# Side chains at the interface of a minibinder and peptidyl-tRNA hydrolase

The target was a peptidyl-tRNA hydrolase from bdelloid rotifers (Bdelloidea), or possibly one domain of it. Its site spanned helices and loops, where numerous aspartate and glutamate side chains lay among nonpolar patches of valine, isoleucine and tyrosine.

Target sequence: MSTNDSKSASSLIDTSPIVQYILLRGDLKKSKSYNDGALIAQACHACSAILFKTLDDVYTVNYLNDTANMHKIILNVPTEDELIQAHKTLTEGDIQHYLWLEKPENIKTCIAVKPYVKSDVENYFKQYKLYR

The binder was a 69-residue miniprotein that met this surface with two helices.

Starting binder sequence: DEARAERLRREIRRYERLQRRAVRRYLAAQRAGASGEVIARLLGRVQRLQEEGRQRLRELQAVNARLRQ

Folding the sequences together gives this model.
Amino acid sequence: MSTNDSKSASSLIDTSPIVQYILLRGDLKKSKSYNDGALIAQACHACSAILFKTLDDVYTVNYLNDTANMHKIILNVPTEDELIQAHKTLTEGDIQHYLWLEKPENIKTCIAVKPYVKSDVENYFKQYKLYR
Amino acid sequence: DEARAERLRREIRRYERLQRRAVRRYLAAQRAGASGEVIARLLGRVQRLQEEGRQRLRELQAVNARLRQ
């Protein structure tokens, strides 16, 4: 029967913004293999790649045309194996993304997700902590 | 549930192709100075295709969650 508990389901109206999720390997910083600039470049590479590949997608168009609200959520993925697993999981969910392969090291460093409505995709990312 | 997930992925990709084409047509009409009525019609088609894709994306997430149990 309806109770005060039913008000917790009142989020039926989706007001979540369009966001871009970025998964960046946390172990690169720890290993001293990458300085801050190199890490930032990994995220920039992946973001540029996915945005270019999806320029005619409605989410990307809306995201890029609203520069005041181009929110990005940058998350820590501790290891390459976990990043590869994230890639597999996103692929199984048909969540469009780009997995960046850094050369010359030939390591996977970053995933940038296509812009989506946050509430539509956030469950894929709740397990990760913010990148620090 | 595996067969359902595969069917949903195919449907999502189909709607993605359709809405991307619709977006291209909408943008081209804007560049060409099309009437407000034409622009509104094209935008409406983009929005309808977007909603079809969103519904299936949510359903696929639920199906995948059941498969992982």

Nothing was measured in a laboratory: all structures were computed, and each effect was judged from the predicted interface. Every round made one or two replacements in the parent, meaning the best design up to that point, and was compared with it.

## Helix 1 and the acidic loops

Round 1 changed R to K at position 9 and I to R at position 12. With both in place, predicted binding fell sharply. In the parent, binder R9 hydrogen-bonded to the backbone of target E92, and binder I12 rested against target D94. An arginine beside an aspartate might have looked attractive, but the variant could not be placed reliably on the target, and neither replacement could be blamed alone.

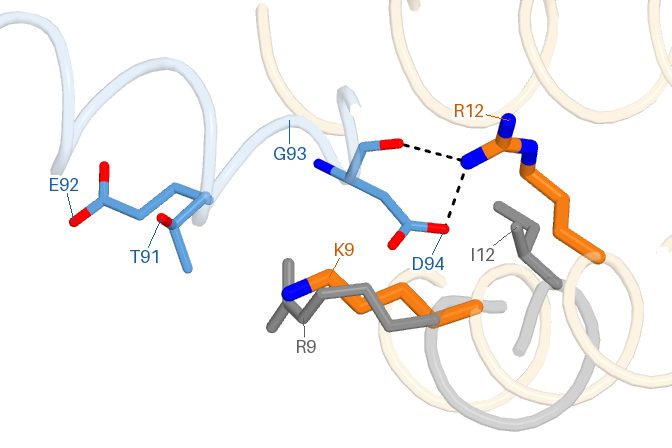
R to K at position 9 and I to R at position 12 near target E92 and D94, with old side chains in gray, new ones in orange and target residues in blue. Each close-up shows one of several predicted models, with close polar atoms joined by dashes; only those that persist from model to model count as bonds in the text.

Round 2 changed R to D at position 13 and Q to N at position 19. As I read the prediction, the pair was a large loss for binding. Binder R13 had formed a salt bridge with target D94, while binder Q19 had hydrogen-bonded to target D57 and the backbone of target V58. No dependable pose emerged. Charge reversal could have repelled the target, and the shorter amide could have fallen short of its partners, but the two effects were not separated.

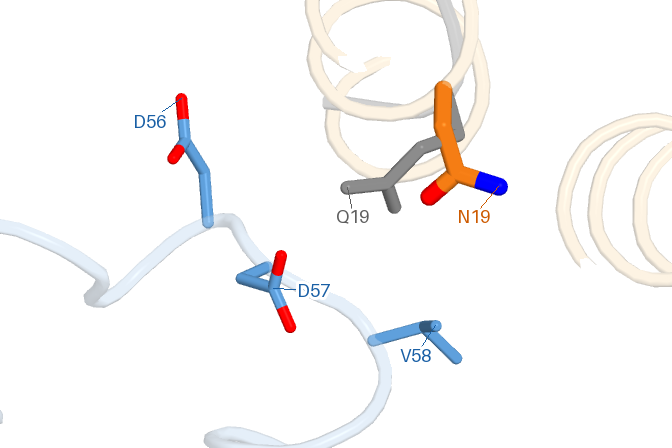
Q to N at position 19, beside target D56, D57 and V58.

Round 3 changed V to R at position 23, which seemed to diminish predicted affinity greatly. The valine had nestled against target D56 and V58, whereas the variant had no trustworthy placement. Despite the nearby acid, a long charged chain was perhaps a poor substitute for a compact nonpolar one.

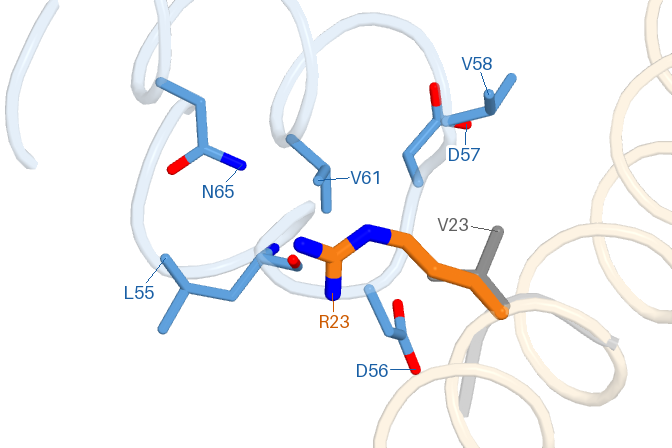
V to R at position 23, laid onto the parent's pose near target D56, V58 and V61.

## Packing and charge along both helices

Round 4 changed L to M at position 60. Against the parent, the computed binding outcome was a large loss. This helix 2 leucine had lain against target G93, where the lack of a side chain lets a neighbor approach the backbone closely. Methionine only grazed target E92, G93 and Y124. Binder R54 and R58 gained packing, but binder Q19 lost its backbone hydrogen bond and binder R20 its salt bridge to target D57, suggesting that the whole binder had shifted.

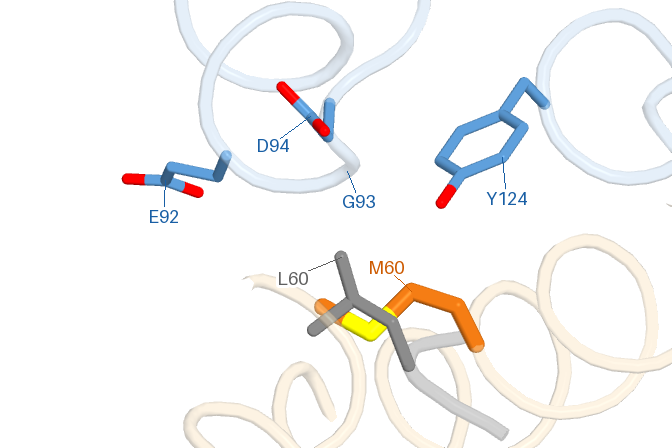
L to M at position 60, with target E92, G93 and Y124.

Round 5 changed I to F at position 12, and the predicted outcome was a large loss of affinity. The isoleucine's contact with target D94 gave way to an uncertain pose. A rigid aromatic ring may have been too bulky beside that loop.

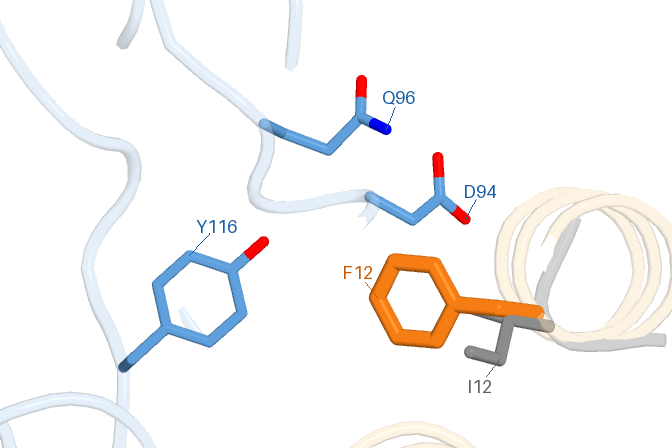
I to F at position 12, laid onto the parent's pose near target D94, Q96 and Y116.

Round 6 changed R to M at position 54. With methionine in place, modelled binding dropped steeply. From helix 2, the arginine had formed salt bridges with target D14 and D120. The variant's contacts could not be read with confidence, but methionine offered length without charge, so the missing charge was a likely cause.

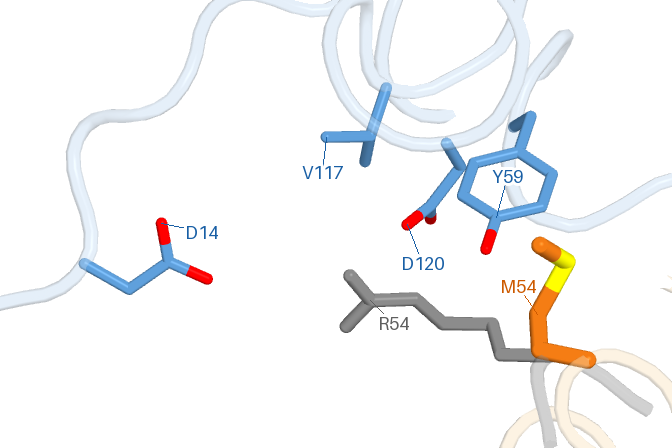
R to M at position 54, among target D14, Y59, V117 and D120.

Round 7 changed L to I at position 60. To my eye, this was a major loss for predicted binding. The parent's contact with target G93 was succeeded by no credible arrangement. Because these side chains are isomers, the result suggested that shape mattered here, beyond simply being nonpolar.

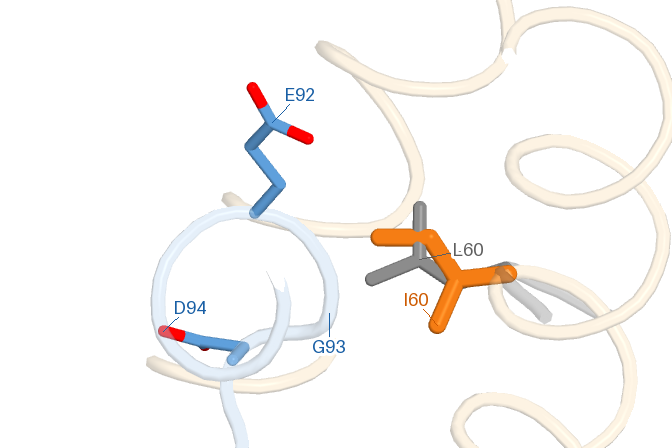
L to I at position 60, beside target E92, G93 and D94.

Round 8 changed V to I at position 23, which appeared to cut computed affinity severely. Adding just one carbon where valine had met target D56 and V58 left the pose unresolved. Together with round 3, this pointed to little spare room.

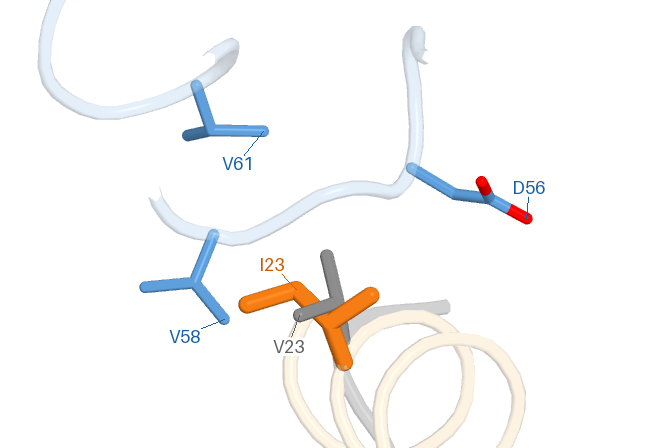
V to I at position 23, with target D56, V58 and V61.

Round 9 changed L to K at position 57. Relative to the parent, the expected result for binding was a heavy loss. The helix 2 leucine had sat against target I95 and Y116, and the variant found no convincing pose. Burying a charge on that nonpolar patch was probably costly, however acidic the surroundings.

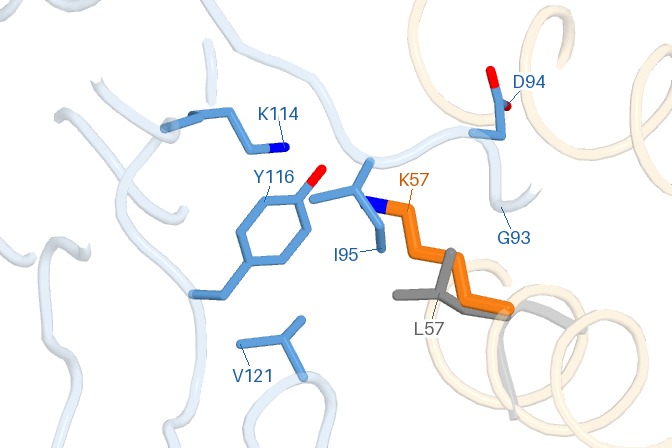
L to K at position 57, laid onto the parent's pose near target I95, K114 and Y116.

Round 10 changed Q to A at position 61, and the predicted outcome was a gain of affinity. On helix 2, glutamine had hydrogen-bonded to target N123 and the backbone of target D120, and had leaned on target Y124. Alanine kept only the tyrosine contact. The hydrogen bonds may not have repaid the cost of immobilizing glutamine and stripping away its water, and alanine also favors helices. This variant became the parent.

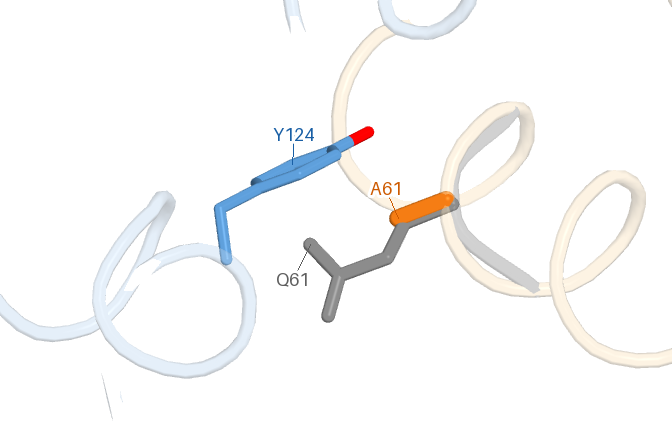
Q to A at position 61 beside target Y124, with the old binder laid onto the new pose.

## Around target D56 to V58 and the target's N-terminal segment

Round 11 changed Q to K at position 19. With lysine there, predicted binding fell a long way. Glutamine had hydrogen-bonded to target D57 and the backbone of target V58. Lysine made a salt bridge with that aspartate, but gave up the backbone bond and approached the like charge of target K114. Binder V23 also lost contact with target V58. The new salt bridge apparently could not cover these costs.

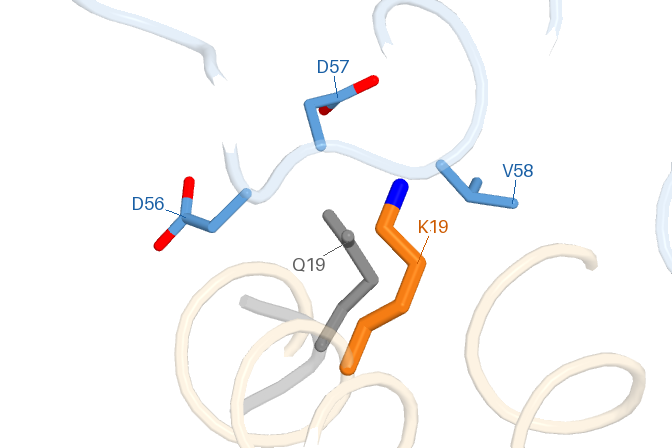
Q to K at position 19, with target D56, D57 and V58.

Round 12 changed R to T at position 20. I took the prediction as a large loss for binding. In this parent, the arginine reached from helix 1 to form salt bridges with target D56 and D57 and a hydrogen bond with target Q96. Threonine reached only target D56, touching it and bonding to its backbone, while binder Q19 lost its hydrogen bonds. The long, positive side chain had probably steadied its neighbors too.

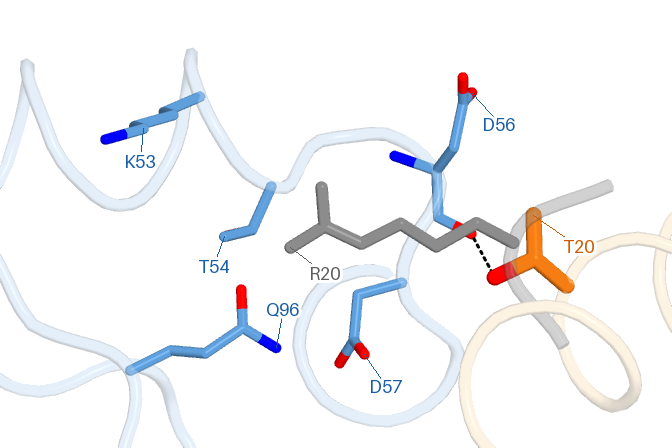
R to T at position 20, among target T54, D56, D57 and Q96.

Round 13 changed L to Q at position 43 and E to A at position 59, which together seemed to enhance predicted affinity. Neither helix 2 residue had made steady contact with the target. Afterward, binder Q43 just brushed target S11 and L12, and binder A59 still had no steady partner, so the contacts did not explain the gain. Both replacements were carried forward, with neither credited alone.

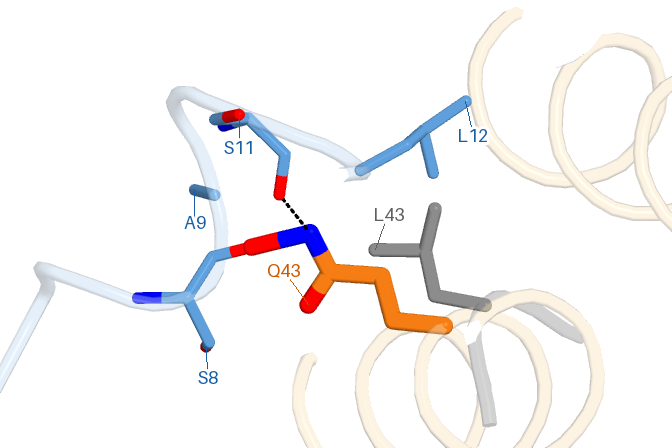
L to Q at position 43, near target S11 and L12.

Round 14 changed Q to L at position 19. Compared with the new parent, the modelled binding outcome was a large loss. Leucine still touched target V58, but its side chain could form no hydrogen bonds. Farther along the helix, binder R13 lost its salt bridge with target D94. Taken with the asparagine and lysine variants, this suggested a need for both glutamine's reach and its amide.

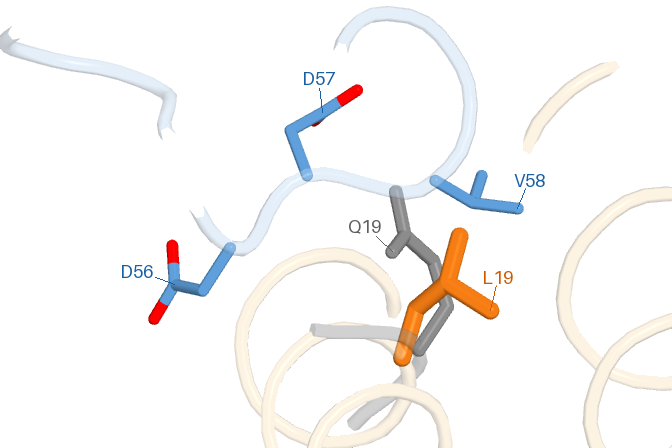
Q to L at position 19, beside target D56, D57 and V58.

## The surfaces at target G93 and V58

Round 15 changed L to S at position 60, and the prediction was a steep loss of affinity. Where leucine had packed against target G93, serine only skimmed that residue and target Y124. Binder N64 traded its hydrogen bond to the backbone of target E92 for one to target Y124. Serine was probably too small and polar to fill leucine's place.

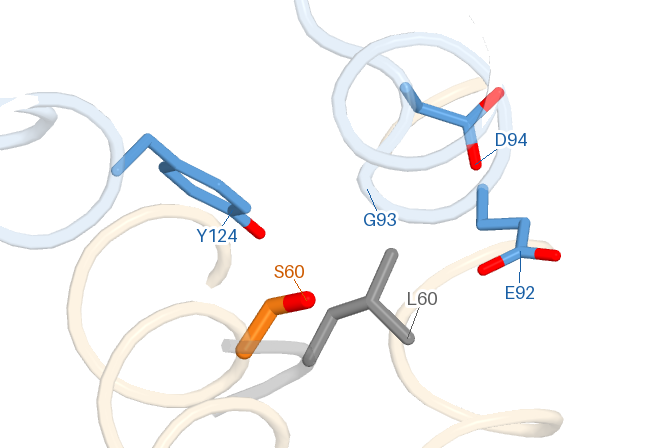
L to S at position 60, with target E92, G93 and Y124.

Round 16 changed I to N at position 12 and V to L at position 46. With the pair in place, computed binding declined sharply. Asparagine kept the packing against target D94 and added a hydrogen bond to it. On helix 2, valine had touched target L12 and V58, but the larger leucine held no steady contact. Binder R20 also lost its salt bridge with target D56, although binder R68 gained one with target E92. The lost packing was a plausible cause, but neither replacement was tested alone.

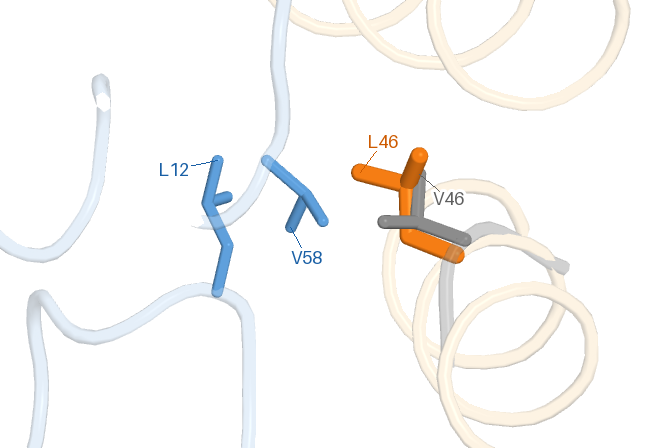
V to L at position 46, near target L12 and V58.

Round 17 changed L to H at position 60. As I saw it, this was a loss for predicted binding, though a milder one than the others at this position. Histidine preserved the packing on target G93 and hydrogen-bonded to its backbone, which may have softened the loss. However, binder I12 parted from target D94, binder L57 from target I95, and binder N64 from the backbone of target E92.

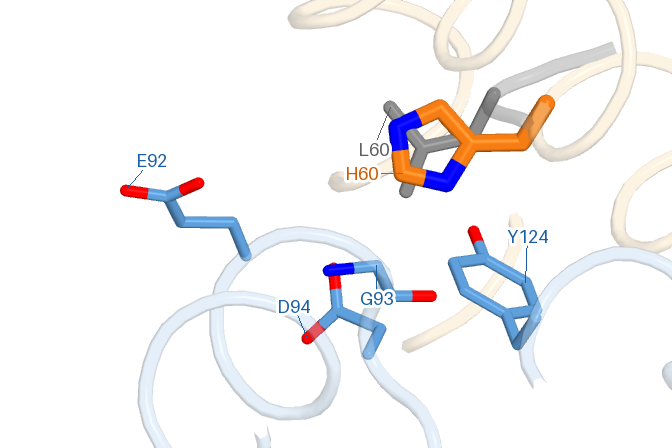
L to H at position 60, beside target E92, G93 and D94.

Round 18 changed Q to A at position 50, which appeared to raise modelled affinity. This helix 2 glutamine had packed against target I13, V58 and Y59, whereas alanine made only faint contact with the last two. Binder R54 now lay against target Y59, so the smaller side chain may have made room for the arginine. The replacement was kept.

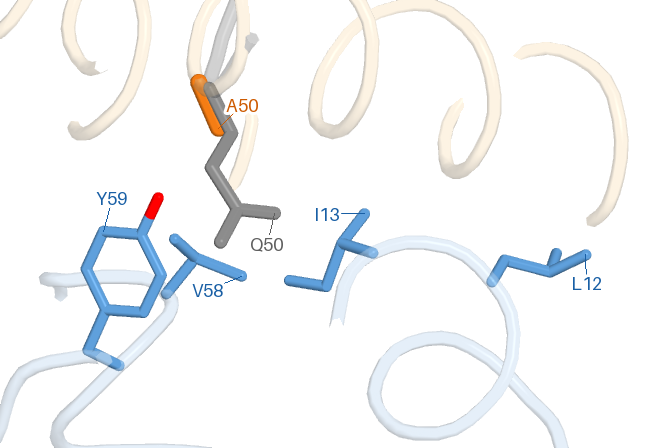
Q to A at position 50, among target I13, V58 and Y59.

## The whole interface

The best design came from round 18 and ranked far above the start in predicted binding, with a confidently modelled interface. It carried L to Q at position 43, Q to A at position 50, E to A at position 59 and Q to A at position 61.

Final binder sequence: DEARAERLRREIRRYERLQRRAVRRYLAAQRAGASGEVIARLQGRVQRLAEEGRQRLRALAAVNARLRQ

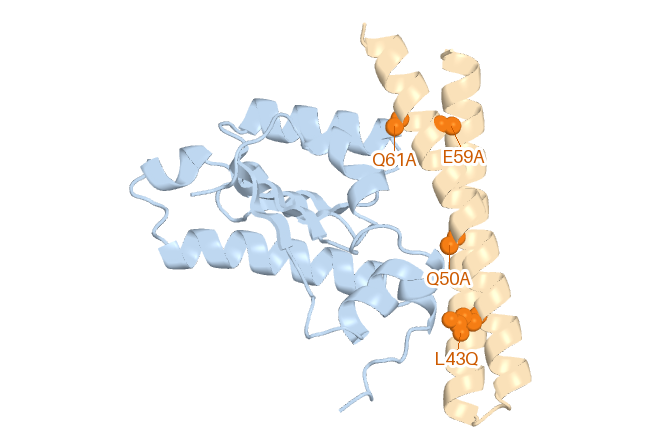
The final complex, with the target in pale blue, the binder in pale orange and side chains that differ from the start as orange spheres.

The predictions favored arginines facing the target's acids. In the final model, binder R13 paired with target D94, binder R20 and R24 with target D56, and binder R54 and R58 with target D120. Of these, positions 20 and 54 were tested singly, and both suffered from a neutral replacement. Binder Q19 supplied a neutral amide that reached target D57 and the backbone of target V58, while binder R9 and N64 held the backbone of target E92.

Between these polar contacts, the predictions favored closely fitted nonpolar side chains: binder I12 on target D94, binder V23 and V46 on target V58, binder L57 on target I95 and Y116, and binder L60 on target G93. At binder positions 50 and 61, they preferred small alanine to glutamine, even though it touched less of the target.

They disfavored extra bulk at binder positions 12 and 23, positive charge at 19, 23 and 57, and every tested substitute for leucine at 60. They also argued against adding a hydrogen bond or salt bridge at the expense of the surrounding contacts.